Student: The target is a bacterial DUF433 domain-containing protein: MQNLTRITRNPEVMGGKPCIRGMRVTVGTIVGLMASGHSANDILKAYPYLEEADIYEALAYAAWRAEEIEVLLIRA
The starting nanobody, numbered sequentially along its chain, is: QLQLVESGGGLVQAGGSLRLSCTASGSADIMGWFRQGPGKEREFVAVIEVSDGRTYYVDSVKGRFTISRDNAKNTLYLQMNSLKSEDTAVYYCAAFLYGGRFRLYWGKGTRVTVSS

In silico complex, binder last:
Amino acid sequence: MQNLTRITRNPEVMGGKPCIRGMRVTVGTIVGLMASGHSANDILKAYPYLEEADIYEALAYAAWRAEEIEVLLIRA
Amino acid sequence: QLQLVESGGGLVQAGGSLRLSCTASGSADIMGWFRQGPGKEREFVAVIEVSDGRTYYVDSVKGRFTISRDNAKNTLYLQMNSLKSEDTAVYYCAAFLYGGRFRLYWGKGTRVTVSS
Repeated sequence: MQNLTRITRNPEVMGGKPCIRGMRVTVGTIVGLMASGHSANDILKAYPYLEEADIYEALAYAAWRAEEIEVLLIRA
Repeated sequence: QLQLVESGGGLVQAGGSLRLSCTASGSADIMGWFRQGPGKEREFVAVIEVSDGRTYYVDSVKGRFTISRDNAKNTLYLQMNSLKSEDTAVYYCAAFLYGGRFRLYWGKGTRVTVSS
């Protein structure tokens, strides 16, 4: 997660799930909305407390997690 | 299946410039660059929104790297200027497709080595 400053993990917030800037909005929520066909702009309109950078950092975090799992499978 | 082919990597002196390319076999919603330095985890570099060209960069490359795309060629670029030894890495093209389900595709990478 090293260079993603907007992604936070706090055991007291959403059970330690990766969240946006300490808020009760998870990376999974952002990715799920996009998977349902919502653009970054649609999300920003629906959630005015989010910033564009939050969306892109959530995507980068998800990509990093997917790469980590993929590497482990290749080695096995 | 979306295929991504990176090119343009090589050996360059610190302070120099290099331009990476990534050709995609189809359209994506967001495209980006990640990199993995020796002994490090893969890290975010930059993304571009395909529909309107909005961009976002990791702080360490702002002002030095520029991400861009040629819509007609389905080709993503990364212009890297003022290169530093810490930029040495394998650079990976990534494509994000969302609509019905979230899909992520990776290229095989192109190696960039910055010598001092």
How does it sit?

Tutor: All structures and binding effects here are predicted by a model, with none measured in a laboratory. The binder lies against a mostly helical surface. Its F34, F44, F96, L104 and W106 cover the patch around target L59, A60 and A63, while its loop from Y98 to F102 meets target V31, M34 and A35. Binder I30, V47 and Y56 gather around the target's own Y56. Salt bridges join binder R42 to target E67 and binder R54 to target E52.

Student: With that as the template, what about G to P at position 99 plus F to L at position 102?

Tutor: Binder G99 grazes target M34, A35 and G37, while F102 rests on target V31, A35 and L59. Computed binding goes down, and no reliable pose emerges. Proline may constrain the loop, or leucine may cover less surface than the ring.

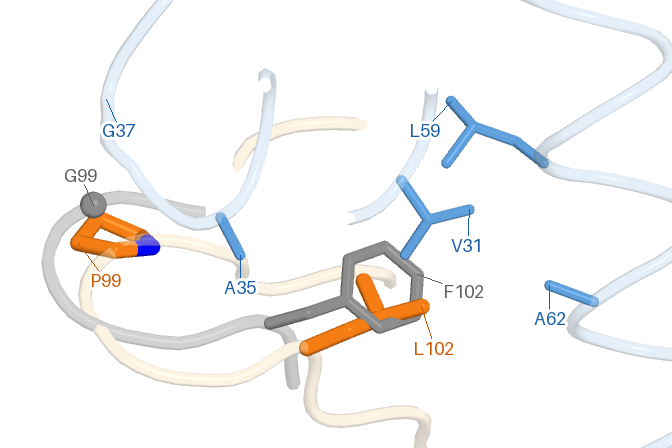
G to P at position 99 and F to L at position 102, with old side chains gray, new ones orange and target residues, including V31, A35 and L59, blue. These views use one predicted model apiece and draw its polar contacts as dashes; the text counts only contacts that most of the models share.

Student: And G to D at position 99 with L to I at position 104?

Tutor: G99 is at the fringe, and L104 lies against target A63. The calculation strongly disfavors this variant and cannot place it confidently. Isoleucine's shape may fit poorly against the helix, but the pair does not isolate either edit.

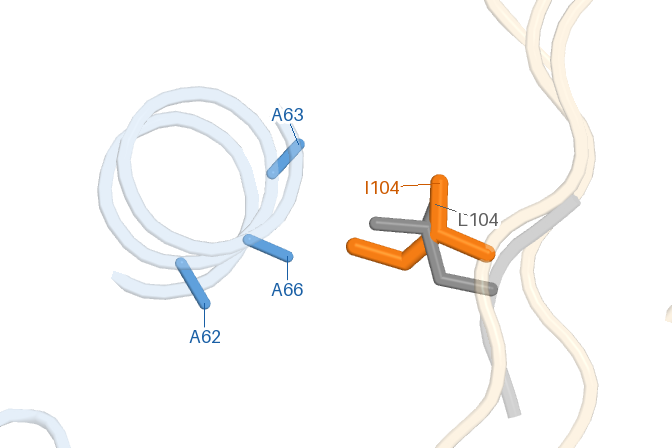
L to I at position 104, with target A62, A63 and A66.

Student: What does Y to T at position 98 do?

Tutor: Y98 leans on target M34. Computed binding drops sharply, leaving the pose uncertain. Threonine is probably too short to supply the same nonpolar contact.

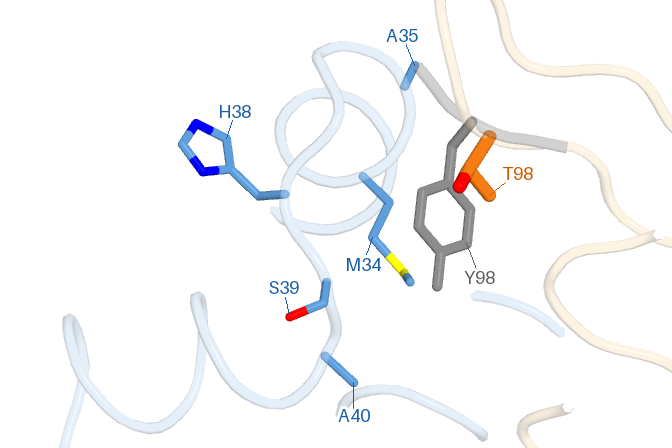
Y to T at position 98, with target M34, A35 and H38.

Student: How about F to D at position 102?

Tutor: The ring covers target V31, A35 and L59. This edit is heavily disfavored by the calculation. There is no dependable pose, but burying a charge among those nonpolar side chains would likely be costly.

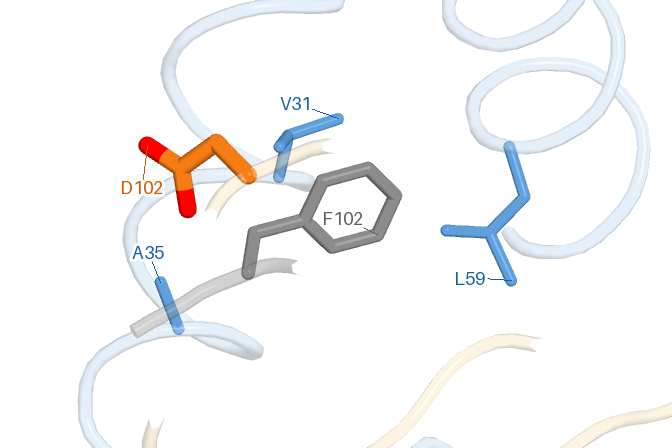
F to D at position 102, overlaid on the template's pose beside target V31, A35 and L59.

Student: And I to M at position 30?

Tutor: I30 touches target Y56. Computed binding falls steeply, with no trustworthy placement. Both residues are hydrophobic, so isoleucine's compact, branched shape may be what matters.

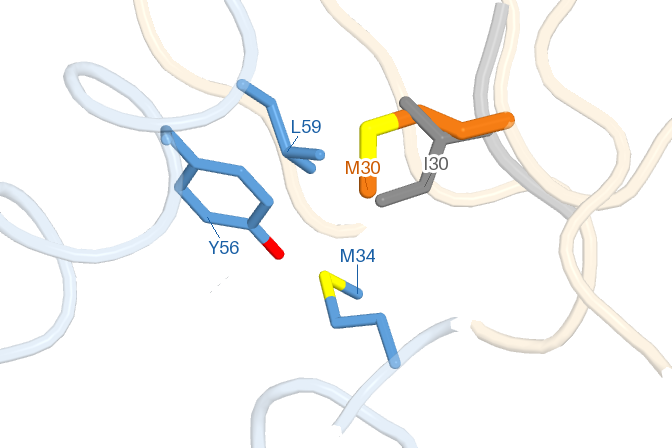
I to M at position 30, with target M34, Y56 and L59.

Student: What about R to Q at position 54?

Tutor: R54 lies along target E52 and forms a salt bridge with it. The calculation strongly disfavors the edit, and the pose is unresolved. Glutamine is shorter and neutral, so losing the charge pair is a plausible cause.

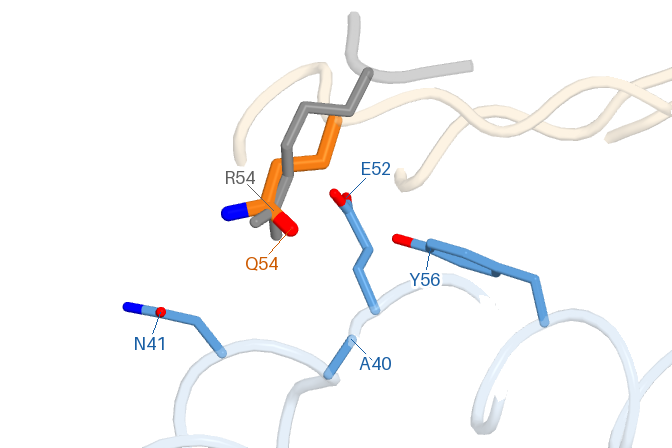
R to Q at position 54, with target N41, E52 and Y56.

Student: Suppose Y to T at position 98 comes with G to F at position 100?

Tutor: Y98 meets target M34, and G100 makes a backbone-to-backbone hydrogen bond with target A35. Computed binding goes far down, without a reliable pose. Threonine alone already does that, so phenylalanine offers no rescue and its own effect is unclear.

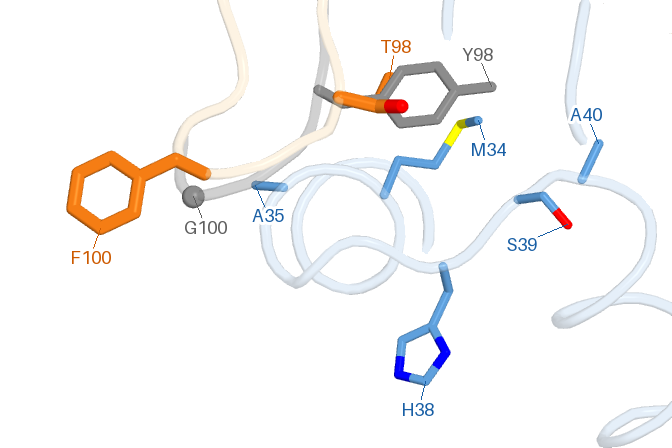
Y to T at position 98 and G to F at position 100, with target M34 and A35.

Student: What about E to D at position 49 with L to V at position 104?

Tutor: E49 only brushes target A40 and Y56, while L104 contacts target A63. Computed binding goes up, and both edits enter the template. D49 packs against target Y56 and hydrogen-bonds to it, and V104 keeps the A63 contact. Binder R54 gains contact with target Y56 and a hydrogen bond to N41, binder F34 reaches target M1, and binder E43 loses its hydrogen bond to target N3. The shorter side chains may let the surfaces settle together, though neither edit can take sole credit.

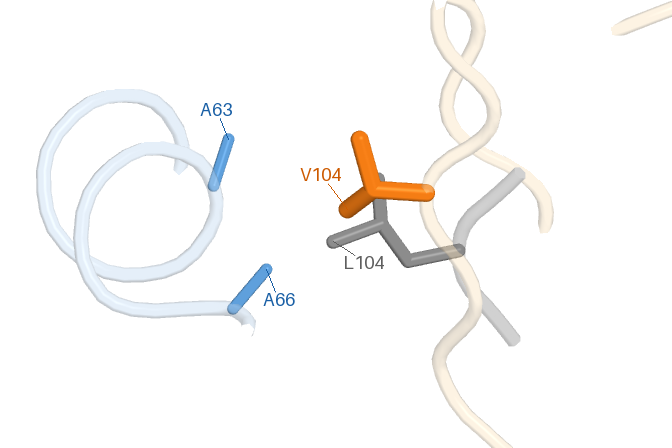
L to V at position 104, with target A63 and A66.

Student: On that template, how do Y to W at position 98 and F to R at position 102 fare?

Tutor: Y98 still touches target M34, and F102 now sits on target V31, L59 and A62. The pair is strongly disfavored by the calculation, with no convincing pose. Tryptophan may be too bulky, or arginine's charge may be unwelcome on that nonpolar patch.

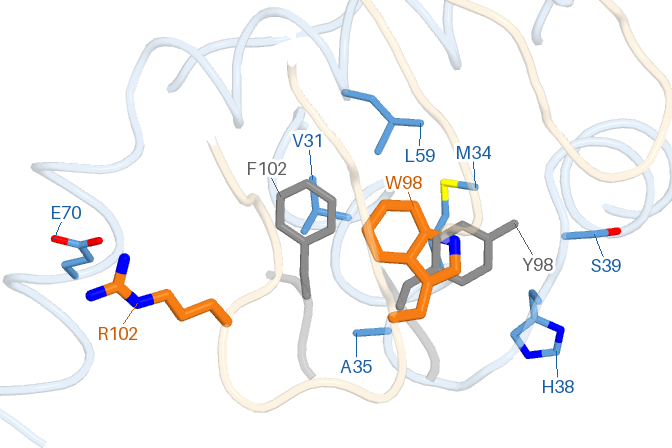
Y to W at position 98 and F to R at position 102, overlaid on the template's pose near target V31, M34 and L59.

Student: And R to K at position 54 with Y to W at position 56?

Tutor: R54 engages target N41, E52 and Y56. Binder Y56 lies on target A53, Y56 and E57, hydrogen-bonding to E57. Computed binding falls a long way, and the placement is uncertain. Lysine keeps the charge but has less reach, while tryptophan adds bulk and lacks the hydroxyl, so either could upset these contacts.

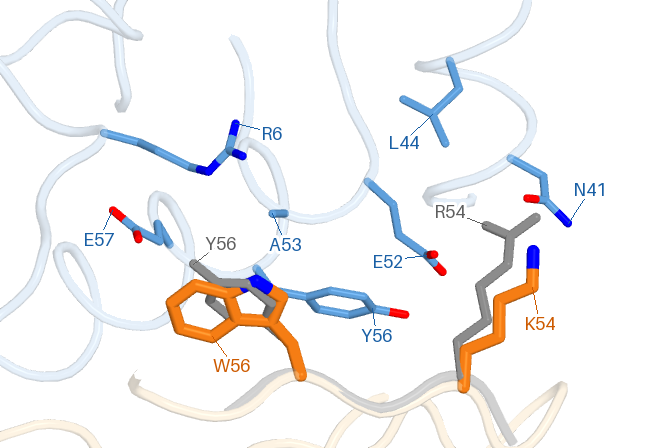
R to K at position 54 and Y to W at position 56, with target E52, Y56 and E57.

Student: What about Y to M at position 98?

Tutor: The tyrosine packs only against target M34. The calculation strongly favors this edit, and it joins the template. M98 touches target A35 and L59 as well as M34, and binder R42 recovers its starting salt bridge with target E67. A flexible, nonpolar chain probably follows this surface better than a rigid ring.

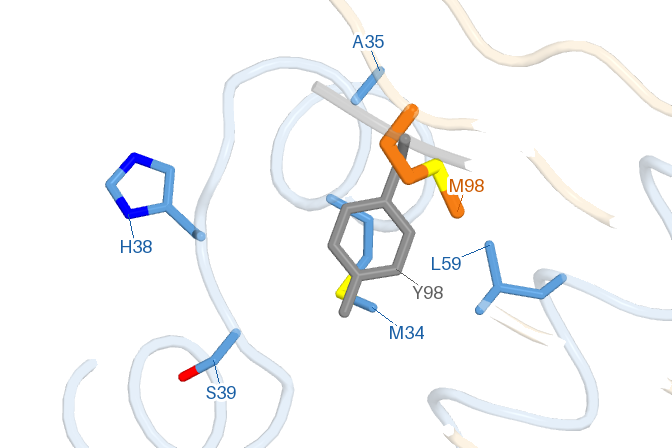
Y to M at position 98, with target M34, A35 and L59.

Student: How about T to A at position 55 with F to Y at position 102?

Tutor: T55 skims target E52, and F102 covers target V31, L59, A62 and A63. Computed binding goes down sharply. A55 has no consistent contact. Y102 still packs against V31, L59 and A62 and hydrogen-bonds to the backbone of L59 and A63, while binder R54 leaves target Y56. Those bonds may not repay the cost of burying a hydroxyl, though the alanine could also contribute.

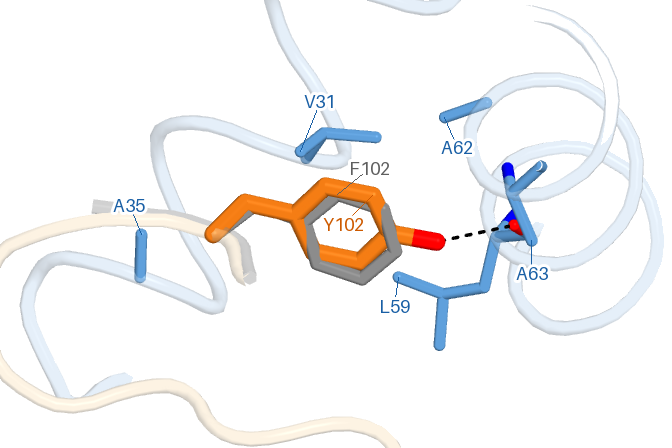
F to Y at position 102, with target V31, L59, A62 and A63.

Student: And D to P at position 49?

Tutor: D49 touches and hydrogen-bonds to target Y56. The variant is heavily disfavored by the calculation. Proline keeps the packing without the bond, and binder R54 loses its contact with that tyrosine. This suggests aspartate helps organize the cluster, although proline may also strain the backbone.

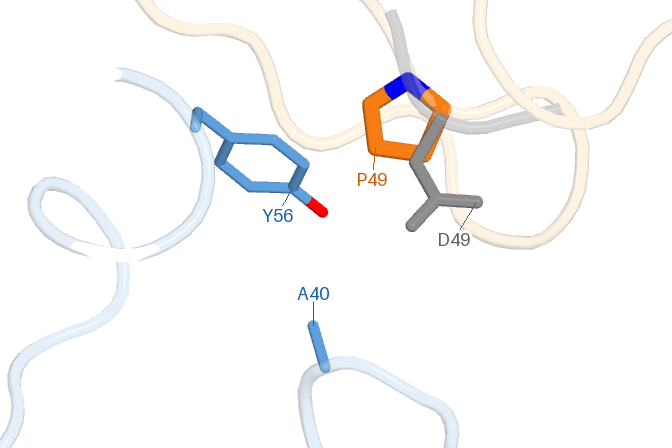
D to P at position 49, with target A40 and Y56.

Student: What does G to D at position 99 do alone?

Tutor: G99 now just grazes target A35. Computed binding is about unchanged, and the template keeps glycine. Aspartate makes the same faint contact, probably staying exposed to water. That hints that isoleucine at 104 is the trouble in the earlier pair, though the template differs.

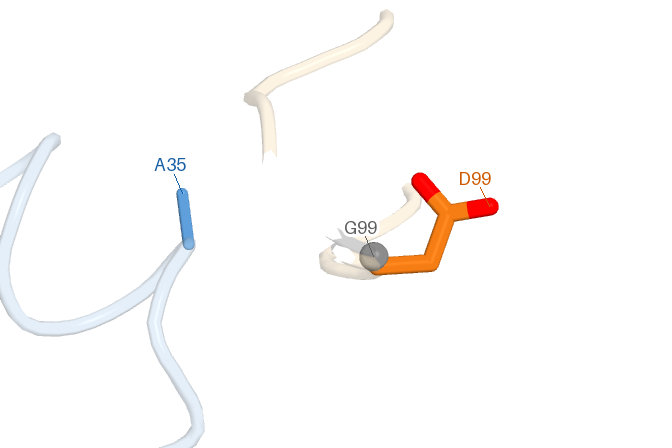
G to D at position 99, with target A35.

Student: And T to K at position 55 with G to W at position 99?

Tutor: T55 and G99 only brush target E52 and A35, respectively. The calculation disfavors the pair. Both new residues remain just as marginal, so the contacts do not explain the decline.

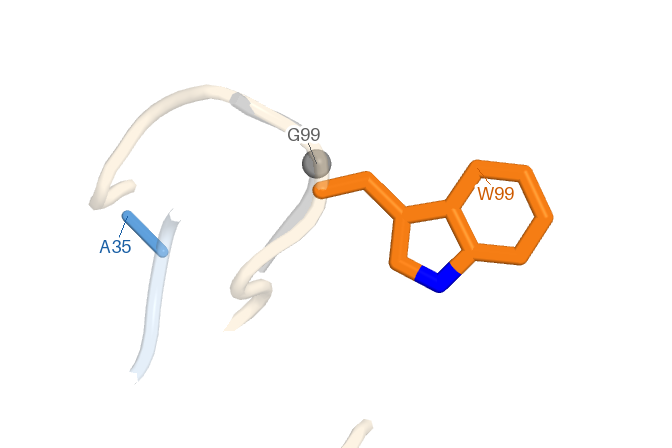
G to W at position 99, with target A35.

Student: What about V to L at position 104?

Tutor: V104 rests on target A63. Computed binding goes down. Leucine keeps that contact and binder F34 gains it, but binder F102 loses target L59 and A63. The longer side chain may nudge that ring away, which supports a contribution from valine itself.

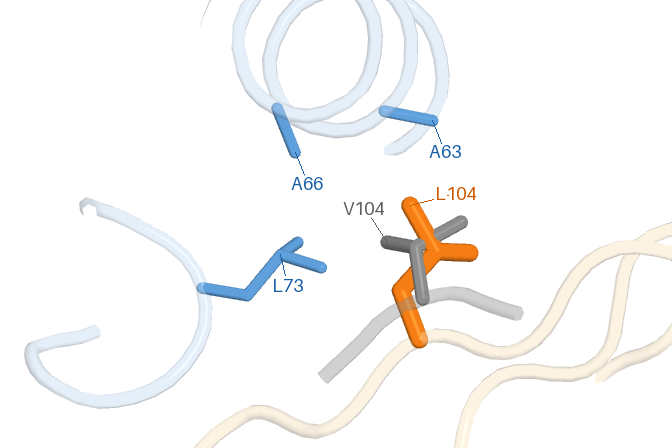
V to L at position 104, with target A63, A66 and L73.

Student: How does G to F at position 99 fare?

Tutor: The glycine scarcely meets target A35. This edit is disfavored by the calculation. The ring adds no real contact, and binder F102 loses target L59, perhaps because the loop shifts.

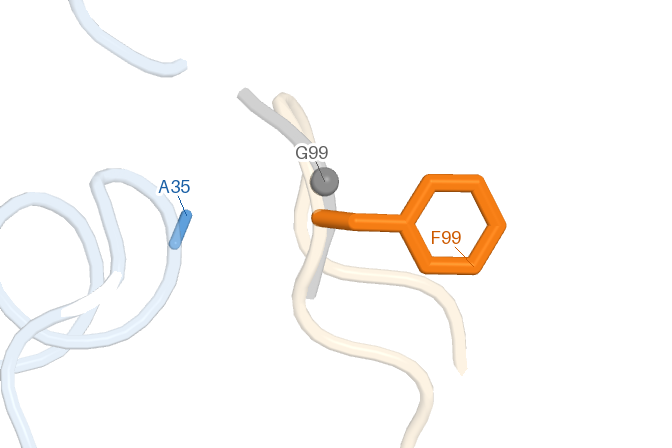
G to F at position 99, with target A35.

Student: And G to I at position 100?

Tutor: G100 hydrogen-bonds through its backbone to that of target A35. Computed binding declines. I100 makes no lasting contact, and binder F102 again loses target L59. Glycine likely permits a loop shape that branched isoleucine cannot easily adopt.

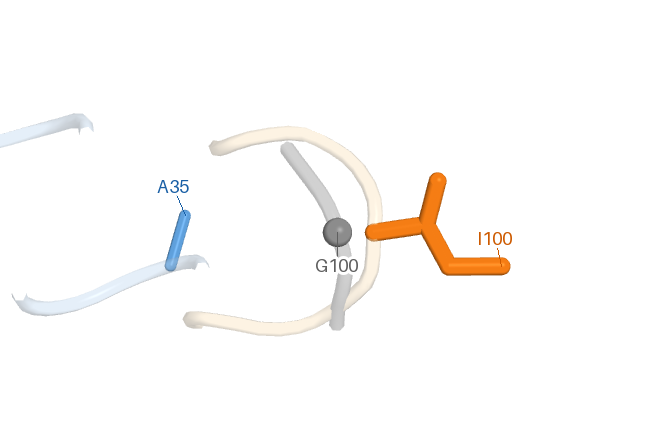
G to I at position 100, with target A35.

Student: Which design ranks highest overall?

Tutor: The one with E to D at position 49, Y to M at position 98 and L to V at position 104. The calculation favors it far above the start, and its predicted interface is confident. Its sequence is: QLQLVESGGGLVQAGGSLRLSCTASGSADIMGWFRQGPGKEREFVAVIDVSDGRTYYVDSVKGRFTISRDNAKNTLYLQMNSLKSEDTAVYYCAAFLMGGRFRVYWGKGTRVTVSS

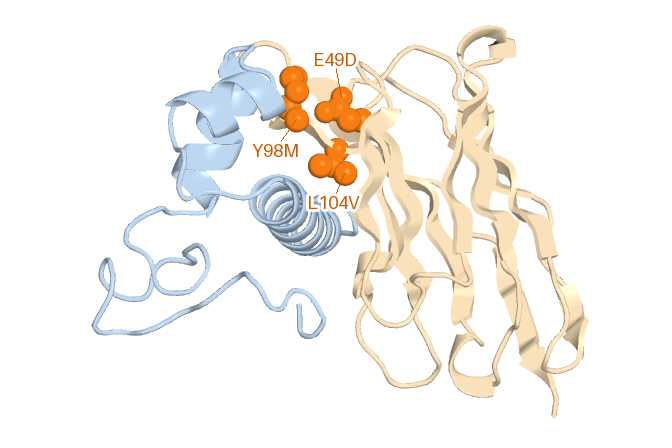
The final complex, with the target pale blue, the binder pale orange and side chains that differ from the start as orange spheres.

Student: So what does this target want from a binder?

Tutor: The predictions favor closely fitted nonpolar side chains over target V31, M34, A35, L59 and A63: flexible methionine at binder position 98, phenylalanine at 102 and compact valine at 104, with glycine at 100 for the backbone hydrogen bond. Around target E52, Y56 and E57, they favor branched isoleucine at binder position 30, hydrogen-bonding aspartate at 49 and arginine at 54 for the salt bridge. Tyrosine at 56 also looks worth keeping, though it is only changed in a pair.

They argue against charge at 102, threonine at 98, proline at 49 and extra bulk at 99, 100 or 104. Even edits that look conservative can lower computed binding, so shape appears to matter here as much as chemical class.